# Tuning a nanobody against a PPOX class oxidoreductase

The nanobody in this tutorial starts out covering a largely hydrophobic helical surface and a neighboring loop on its target, a PPOX class F420-dependent oxidoreductase from Actinomycetota. All the structures and binding effects described here are computed, and none has been measured.

Target sequence: MTAMSAIADEKYLQLTTFTRDGTPKQVPVWVVGMGDGTLGFTTALDTWKVKRIRHTPGVELVPSNARGVPKDGATPVEGTAEVVTGSRYEEILSRVKAKYGWQVGVVRFIAKLRRQEAVNCAVVVTLDS

Starting nanobody: QVQLQQSGGGLVQAGGSLRLSCAASGRTFSVVIMGWFRQAPGKEREFVGGIYLKTSATTYADSVRGRFTISRDDAKATVYLQMNSLKPEDTAVYYCATIKLNDDDGTGVFPDIWGQGTQVTVSS

Predicted starting complex, target first:
Amino acid sequence: MTAMSAIADEKYLQLTTFTRDGTPKQVPVWVVGMGDGTLGFTTALDTWKVKRIRHTPGVELVPSNARGVPKDGATPVEGTAEVVTGSRYEEILSRVKAKYGWQVGVVRFIAKLRRQEAVNCAVVVTLDS
Amino acid sequence: QVQLQQSGGGLVQAGGSLRLSCAASGRTFSVVIMGWFRQAPGKEREFVGGIYLKTSATTYADSVRGRFTISRDDAKATVYLQMNSLKPEDTAVYYCATIKLNDDDGTGVFPDIWGQGTQVTVSS
Repeated sequence: MTAMSAIADEKYLQLTTFTRDGTPKQVPVWVVGMGDGTLGFTTALDTWKVKRIRHTPGVELVPSNARGVPKDGATPVEGTAEVVTGSRYEEILSRVKAKYGWQVGVVRFIAKLRRQEAVNCAVVVTLDS
Repeated sequence: QVQLQQSGGGLVQAGGSLRLSCAASGRTFSVVIMGWFRQAPGKEREFVGGIYLKTSATTYADSVRGRFTISRDDAKATVYLQMNSLKPEDTAVYYCATIKLNDDDGTGVFPDIWGQGTQVTVSS
């Protein structure tokens, strides 16, 4: 069994991105499998995780809870991340909406109420073999 | 922490109305969002609607929009689900839950504390 098939079924992953000097930064993400051996998630374009991926595309992923705490016994897998927009973003967003349903609606509802509407993008992660 | 006690529910004819209550106790000042969910026999639990407690702004699933209304009474630390124009397909166990935000880009939104559930049965 490949790490991709198990990890794509997780509800949350801890994503580790790296600063230019190699300092790890960890956040939880919603994940979907893309059907081609890659993973996707959506995020706001103007975030530190996106900035870090753009200069340092190497990332780590590990199954986690919603707060980003790794599950017992889980080991990180390494991958290469790419920030995507346009039609590729829309495809990933569609898969996220299908998997996370009402949670997407609540997030958008709250963002609108806080007047924090952001430009969004997605990230595609190709896991190392 | 927070505890949620539900009340209301029961049997009602199609076209009728019911009001469900969800009373919170404990550290209620920490609750930011309350949600209503339902689970019909043999189906997965689905979101019905939610209320943002800072503003009382509400959101609803399409299947209930215009028929269900969420309101609150701060003095009683209680959130209500007013269900009007009920249909047999609204038959389900209804749950209230707190919803936690733990990531500002939305990747940490999840129900946290659940009420015990209340049965709503709508006869044709």

Residues are numbered sequentially along each chain, not by an antibody scheme. Each round mutates the incumbent, the best design so far.

## Round 1: I33V and F110V

Binder Ile33, in CDR1, rests against target Ile110, while binder Phe110, in CDR3, meets target Ala66. What happens if both shrink to valine?

Result: The variant ranks worse and is dropped. It cannot be placed reliably on the target, so no contacts explain the decline, though lost hydrophobic bulk is a plausible cause.

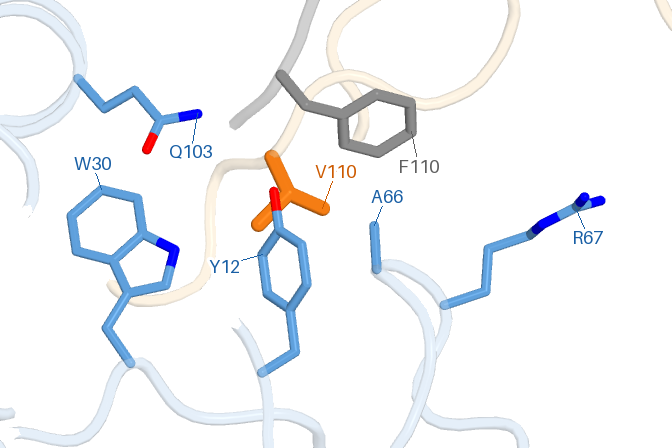
F110V near target Tyr12, Ala66 and Arg67, with the old side chain gray, the new one orange and target residues blue. Dashes in these pictures mark polar contacts in a single prediction; the description keeps to bonds found in a majority of the models.

## Round 2: D104E and T107S

In CDR3, Asp104 has no consistent partner and Thr107 grazes target Pro28. How do a longer acid and a smaller alcohol fare?

Result: The pair outperforms the start in silico and becomes the incumbent. Glu104 reaches target Val27, and Ser107 brushes target Thr43 and Lys49. The loop may sit more comfortably, but neither mutation can be credited alone.

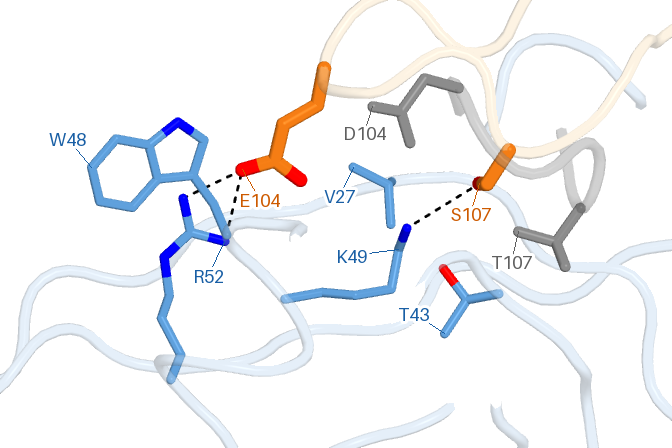
D104E and T107S near target Val27, Thr43 and Lys49, with the old binder overlaid on the new pose.

## Round 3: F110V and P111T

CDR3 neighbors Phe110 and Pro111 lie against target Ala66 and Trp102, respectively. What if branched side chains replace both rings?

Result: The change is predicted to be damaging and is discarded. Thr111 still meets target Trp102, but Val110 hardly reaches Ala66. Binder Val109 loses its backbone hydrogen bond to target Gln103, and binder Tyr52 and Ala57 leave target Phe109, suggesting a wider shift.

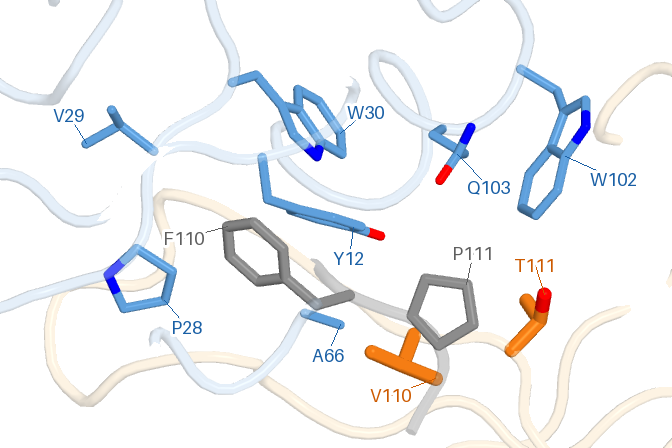
F110V and P111T near target Ala66, Trp102 and Gln103.

## Round 4: I33M

Ile33 in CDR1 contacts Ile110 on the target helix. What does a longer, unbranched methionine do here?

Result: The mutation is computed to be favorable and is kept. Met33 settles against target Val106 and Phe109, while binder Tyr52 moves from target Phe109 to Ile110. Methionine's reach and flexibility probably suit this nonpolar face.

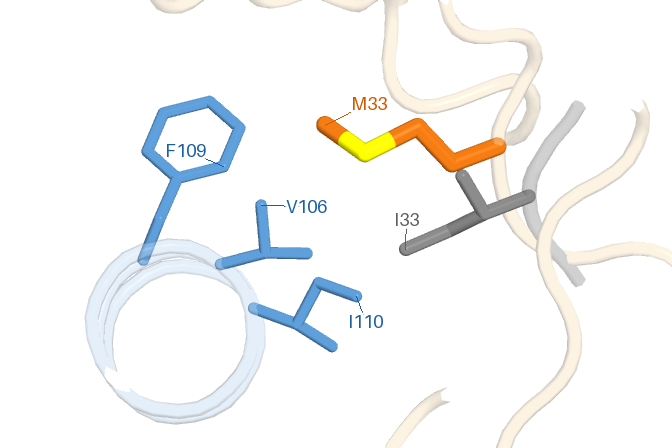
I33M beside target Val106, Phe109 and Ile110.

## Round 5: T55Q and T59N

In CDR2, Thr55 skims target Leu113 and Thr59 leans on target Phe109. Does swapping both for amides matter?

Result: The ranking is about the same, and the incumbent stays. Gln55 packs against target Leu113 and hydrogen-bonds to its backbone, while Asn59 retains Phe109. Binder Val109 loses target Trp30. The new bond may simply replace one to water.

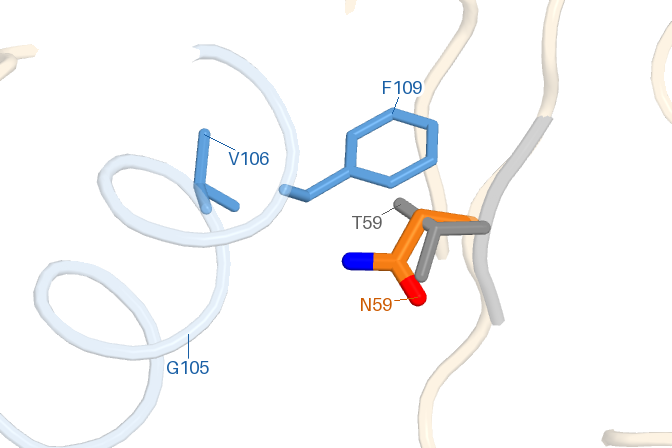
T59N beside target Gly105, Val106 and Phe109.

## Round 6: V32T and V109A

Val32 in CDR1 lightly touches target Ile110. Val109 in CDR3 nestles among target Trp30, Gln103, Val106 and Val107. What follows from making the first polar and the second smaller?

Result: The pair is predicted to be tolerated, without displacing the incumbent. Thr32 grazes target Ile110 and Arg114. Ala109 gives up the packing but keeps the backbone hydrogen bond to target Gln103. A new hydrogen bond from binder Tyr52 to target Arg114 may compensate.

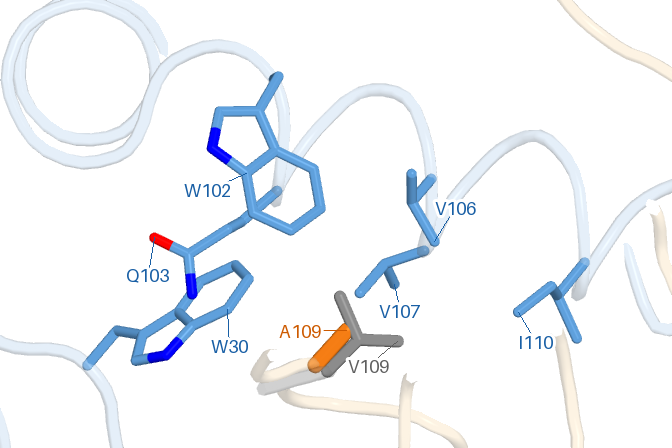
V109A among target Trp30, Gln103, Val106 and Val107.

## Round 7: S107I and V109E

Binder Ser107 brushes target Trp30, Lys49 and Val107, and binder Val109 sits between target Trp30 and the helix. How does CDR3 respond to isoleucine and glutamate here?

Result: The variant ranks far worse and is dropped. No dependable pose emerges. Burying a charge among nonpolar residues is a likely cost, although isoleucine could also crowd the loop.

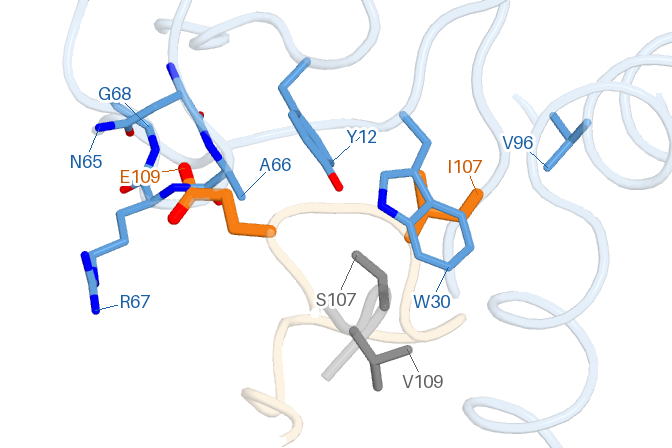
S107I and V109E overlaid on the earlier design's pose, with target Tyr12, Trp30, Ala66 and Arg67.

## Round 8: F110H

Binder Phe110 lies along target loop residues Ala66 and Arg67. What is the effect of a smaller, more polar ring?

Result: The mutation is computed to be neutral and is not kept. His110 retains target Ala66. Binder Asp103 replaces Asn102 against target Pro28, and binder Val109 loses target Trp30. Since both F110V variants declined, a ring may be useful here, though valine was never tried alone.

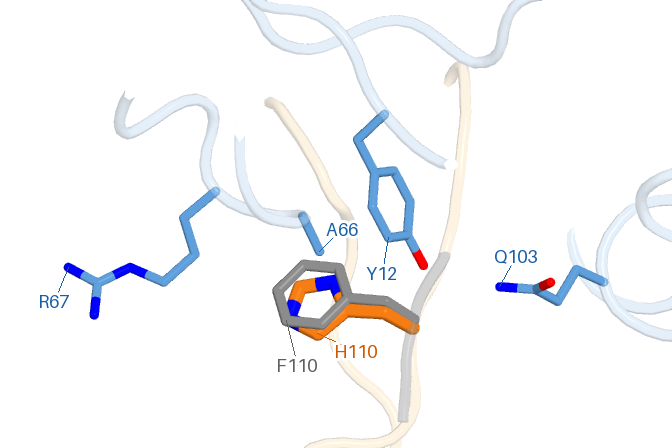
F110H near target Tyr12, Ala66 and Arg67.

## Round 9: E104K

Binder Glu104 rests on Val27, in a target strand. What does reversing its charge do?

Result: The variant ranks level with the incumbent, so glutamate stays. Lys104 finds no lasting partner, and binder Val109 loses target Trp30. Neither the negative charge nor the Val27 contact appears essential.

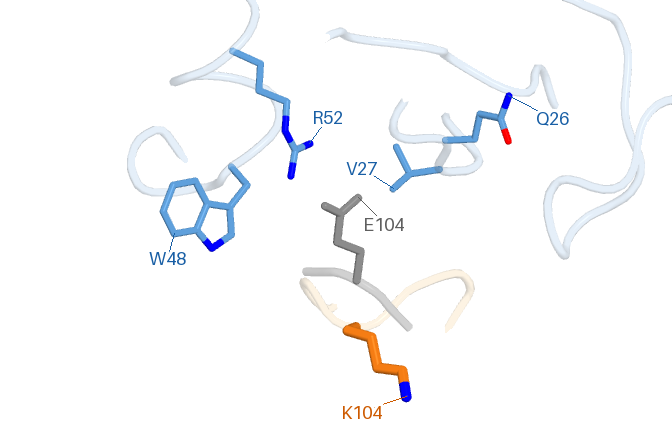
E104K near target Val27, Trp48 and Arg52.

## Round 10: S107T

Binder Ser107 has only glancing contact with target Trp30, Lys49 and Val107. What if the original threonine returns?

Result: The reversal makes little difference in silico, and serine remains. Thr107 adds faint contacts with target Thr43 and Ala44, so there seems to be room for a methyl group. The gain in round 2 remains without a clear single cause.

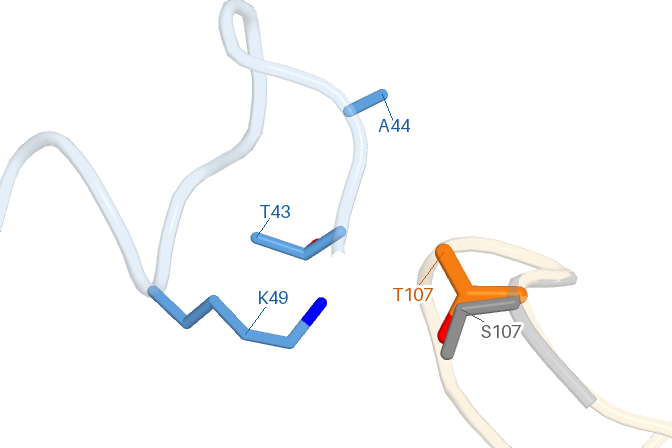
S107T beside target Thr43, Ala44 and Lys49.

## Round 11: T55N and T58S

CDR2 residues Thr55 and Thr58 just reach target Leu113 and Phe109, respectively. Do other small polar residues behave differently?

Result: The pair is predicted to be tolerated but is not adopted. Both contacts stay faint, as might be expected at the interface rim, and binder Val109 loses target Trp30.

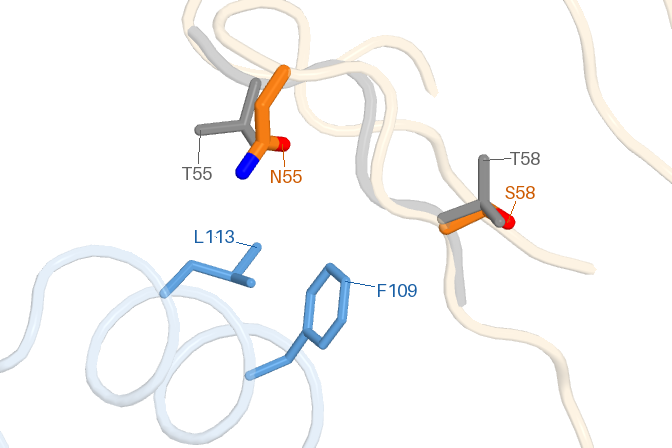
T55N and T58S near target Phe109 and Leu113.

## Round 12: N102H and V109I

In CDR3, Asn102 contacts target Pro28, while Val109 spans target Trp30 and the helix. What comes of enlarging both?

Result: The variant ranks about equal, and the incumbent holds. His102 meets target Tyr12, Pro28 and Trp30, while Ile109 keeps valine's contacts and adds target Trp102. The contacts do not explain why broader packing brings no gain.

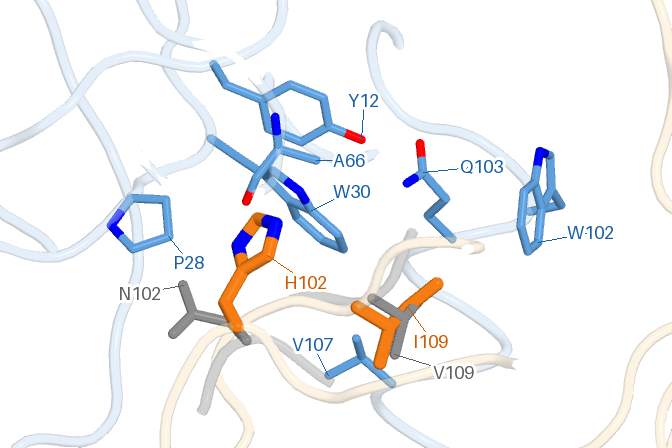
N102H and V109I among target Tyr12, Pro28, Trp30 and Trp102.

## Round 13: N102L and P111V

Binder Asn102 touches target Pro28, and binder Pro111 sits against target Trp102. How do leucine and valine compare at these CDR3 sites?

Result: The variant ranks far better and becomes the incumbent. Leu102 fits against target Tyr12, Pro28, Val29, Trp30 and Ala66. Val111 keeps target Trp102, while binder Val109 loses target Trp30. Leucine probably covers this nonpolar patch more cheaply than asparagine or histidine, which must shed bound water. Replacing proline may also relax the loop, so the credit cannot be divided.

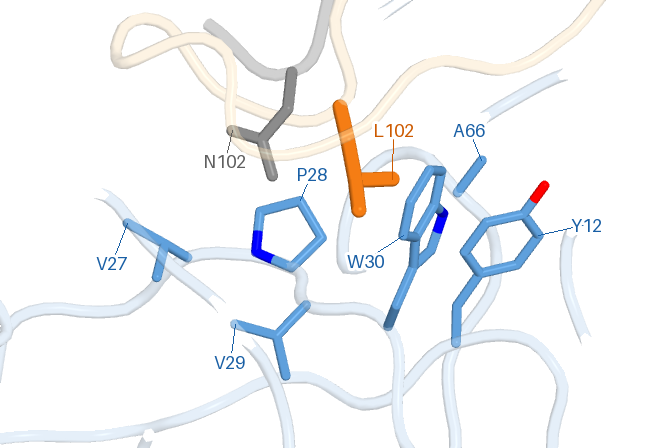
N102L among target Tyr12, Pro28, Val29, Trp30 and Ala66.

## Round 14: A57V and K100Y

Ala57 in CDR2 contacts target Leu113, and Lys100 in CDR3 lies near the similarly charged target Arg67. What happens with more bulk at the first site and no charge at the second?

Result: The pair is computed to be neutral and is set aside. Val57 adds target Phe109, and Tyr100 grazes target Arg67. Binder Val109 loses its backbone hydrogen bond to target Gln103, perhaps offsetting any relief from repulsion.

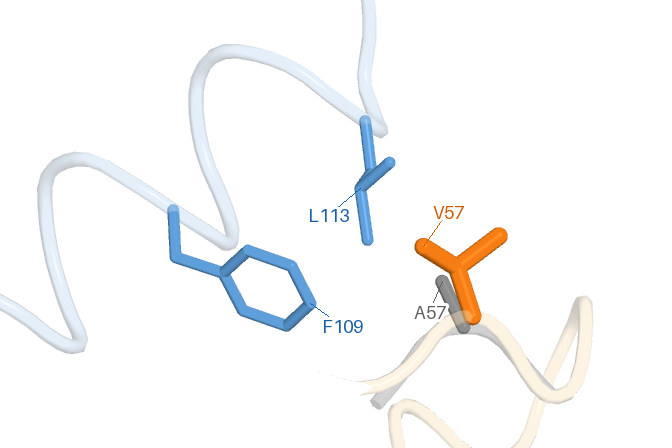
A57V beside target Phe109 and Leu113.

## Round 15: M33L and S107T

Binder Met33 lies against target Val106 and Phe109, and binder Ser107 now touches and hydrogen-bonds to target Thr43. How do two conservative swaps fare?

Result: The variant underperforms in silico and is dropped. Leu33 contacts target Ile110 instead, and binder Tyr52 regains target Phe109, echoing the arrangement before I33M. Thr107 touches target Thr43 without the hydrogen bond. Losing methionine is the likelier cause, since S107T was neutral earlier, although that was before serine formed this bond.

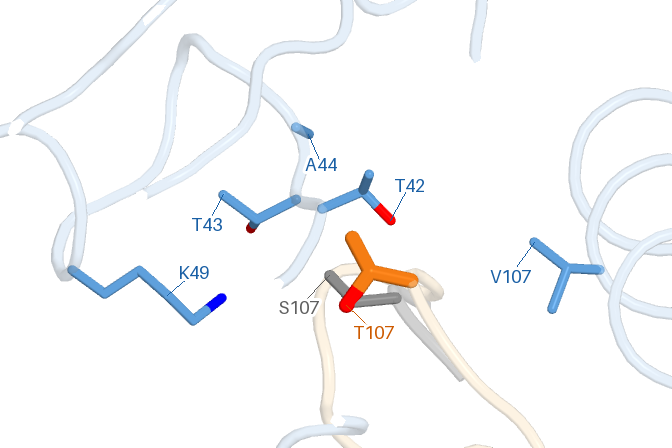
S107T near target Thr43, Ala44 and Lys49.

## The resulting design

The best design comes from round 13. It carries I33M, N102L, D104E, T107S and P111V, and ranks far better than the start.

Final sequence: QVQLQQSGGGLVQAGGSLRLSCAASGRTFSVVMMGWFRQAPGKEREFVGGIYLKTSATTYADSVRGRFTISRDDAKATVYLQMNSLKPEDTAVYYCATIKLLDEDGSGVFVDIWGQGTQVTVSS

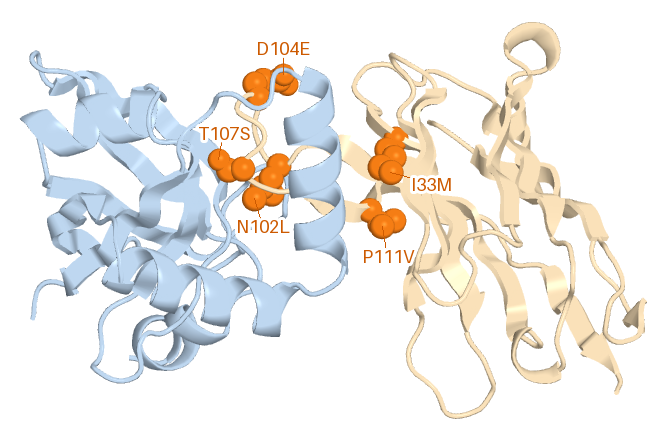
The whole final complex, with the target pale blue, the binder pale orange and side chains that differ from the start as orange spheres.

## What this target wants from a binder

The predictions favor hydrophobic coverage of two surfaces. On the helix, binder Phe37, Phe47, Ile99 and Val111 surround target Trp102, while binder Met33, Tyr52, Ala57, Thr59, Leu101 and Val109 cover the face from target Val106 to Leu113. Flexible methionine is preferred at binder position 33. On the patch around target Tyr12, Pro28 and Trp30, the favored residue is binder Leu102, tested only together with Val111.

Polar CDR3 contacts complete the modelled interface. Binder Asp103 and Asp105 form salt bridges with target Lys49, and binder Asp112 with target Arg67. Binder Ser107 hydrogen-bonds to target Thr43, and the backbones of binder Glu104 and Val109 to target Arg114 and Gln103, respectively.

On the binder, the predictions also favor a small alcohol at 107, a nonpolar residue at 109 and a ring at 110, with latitude at 104 and along the CDR2 rim. They argue against combining bulk at 107 with charge at 109 and, on the evidence of paired mutations, against valine at 110 or shorter branched replacements for Met33.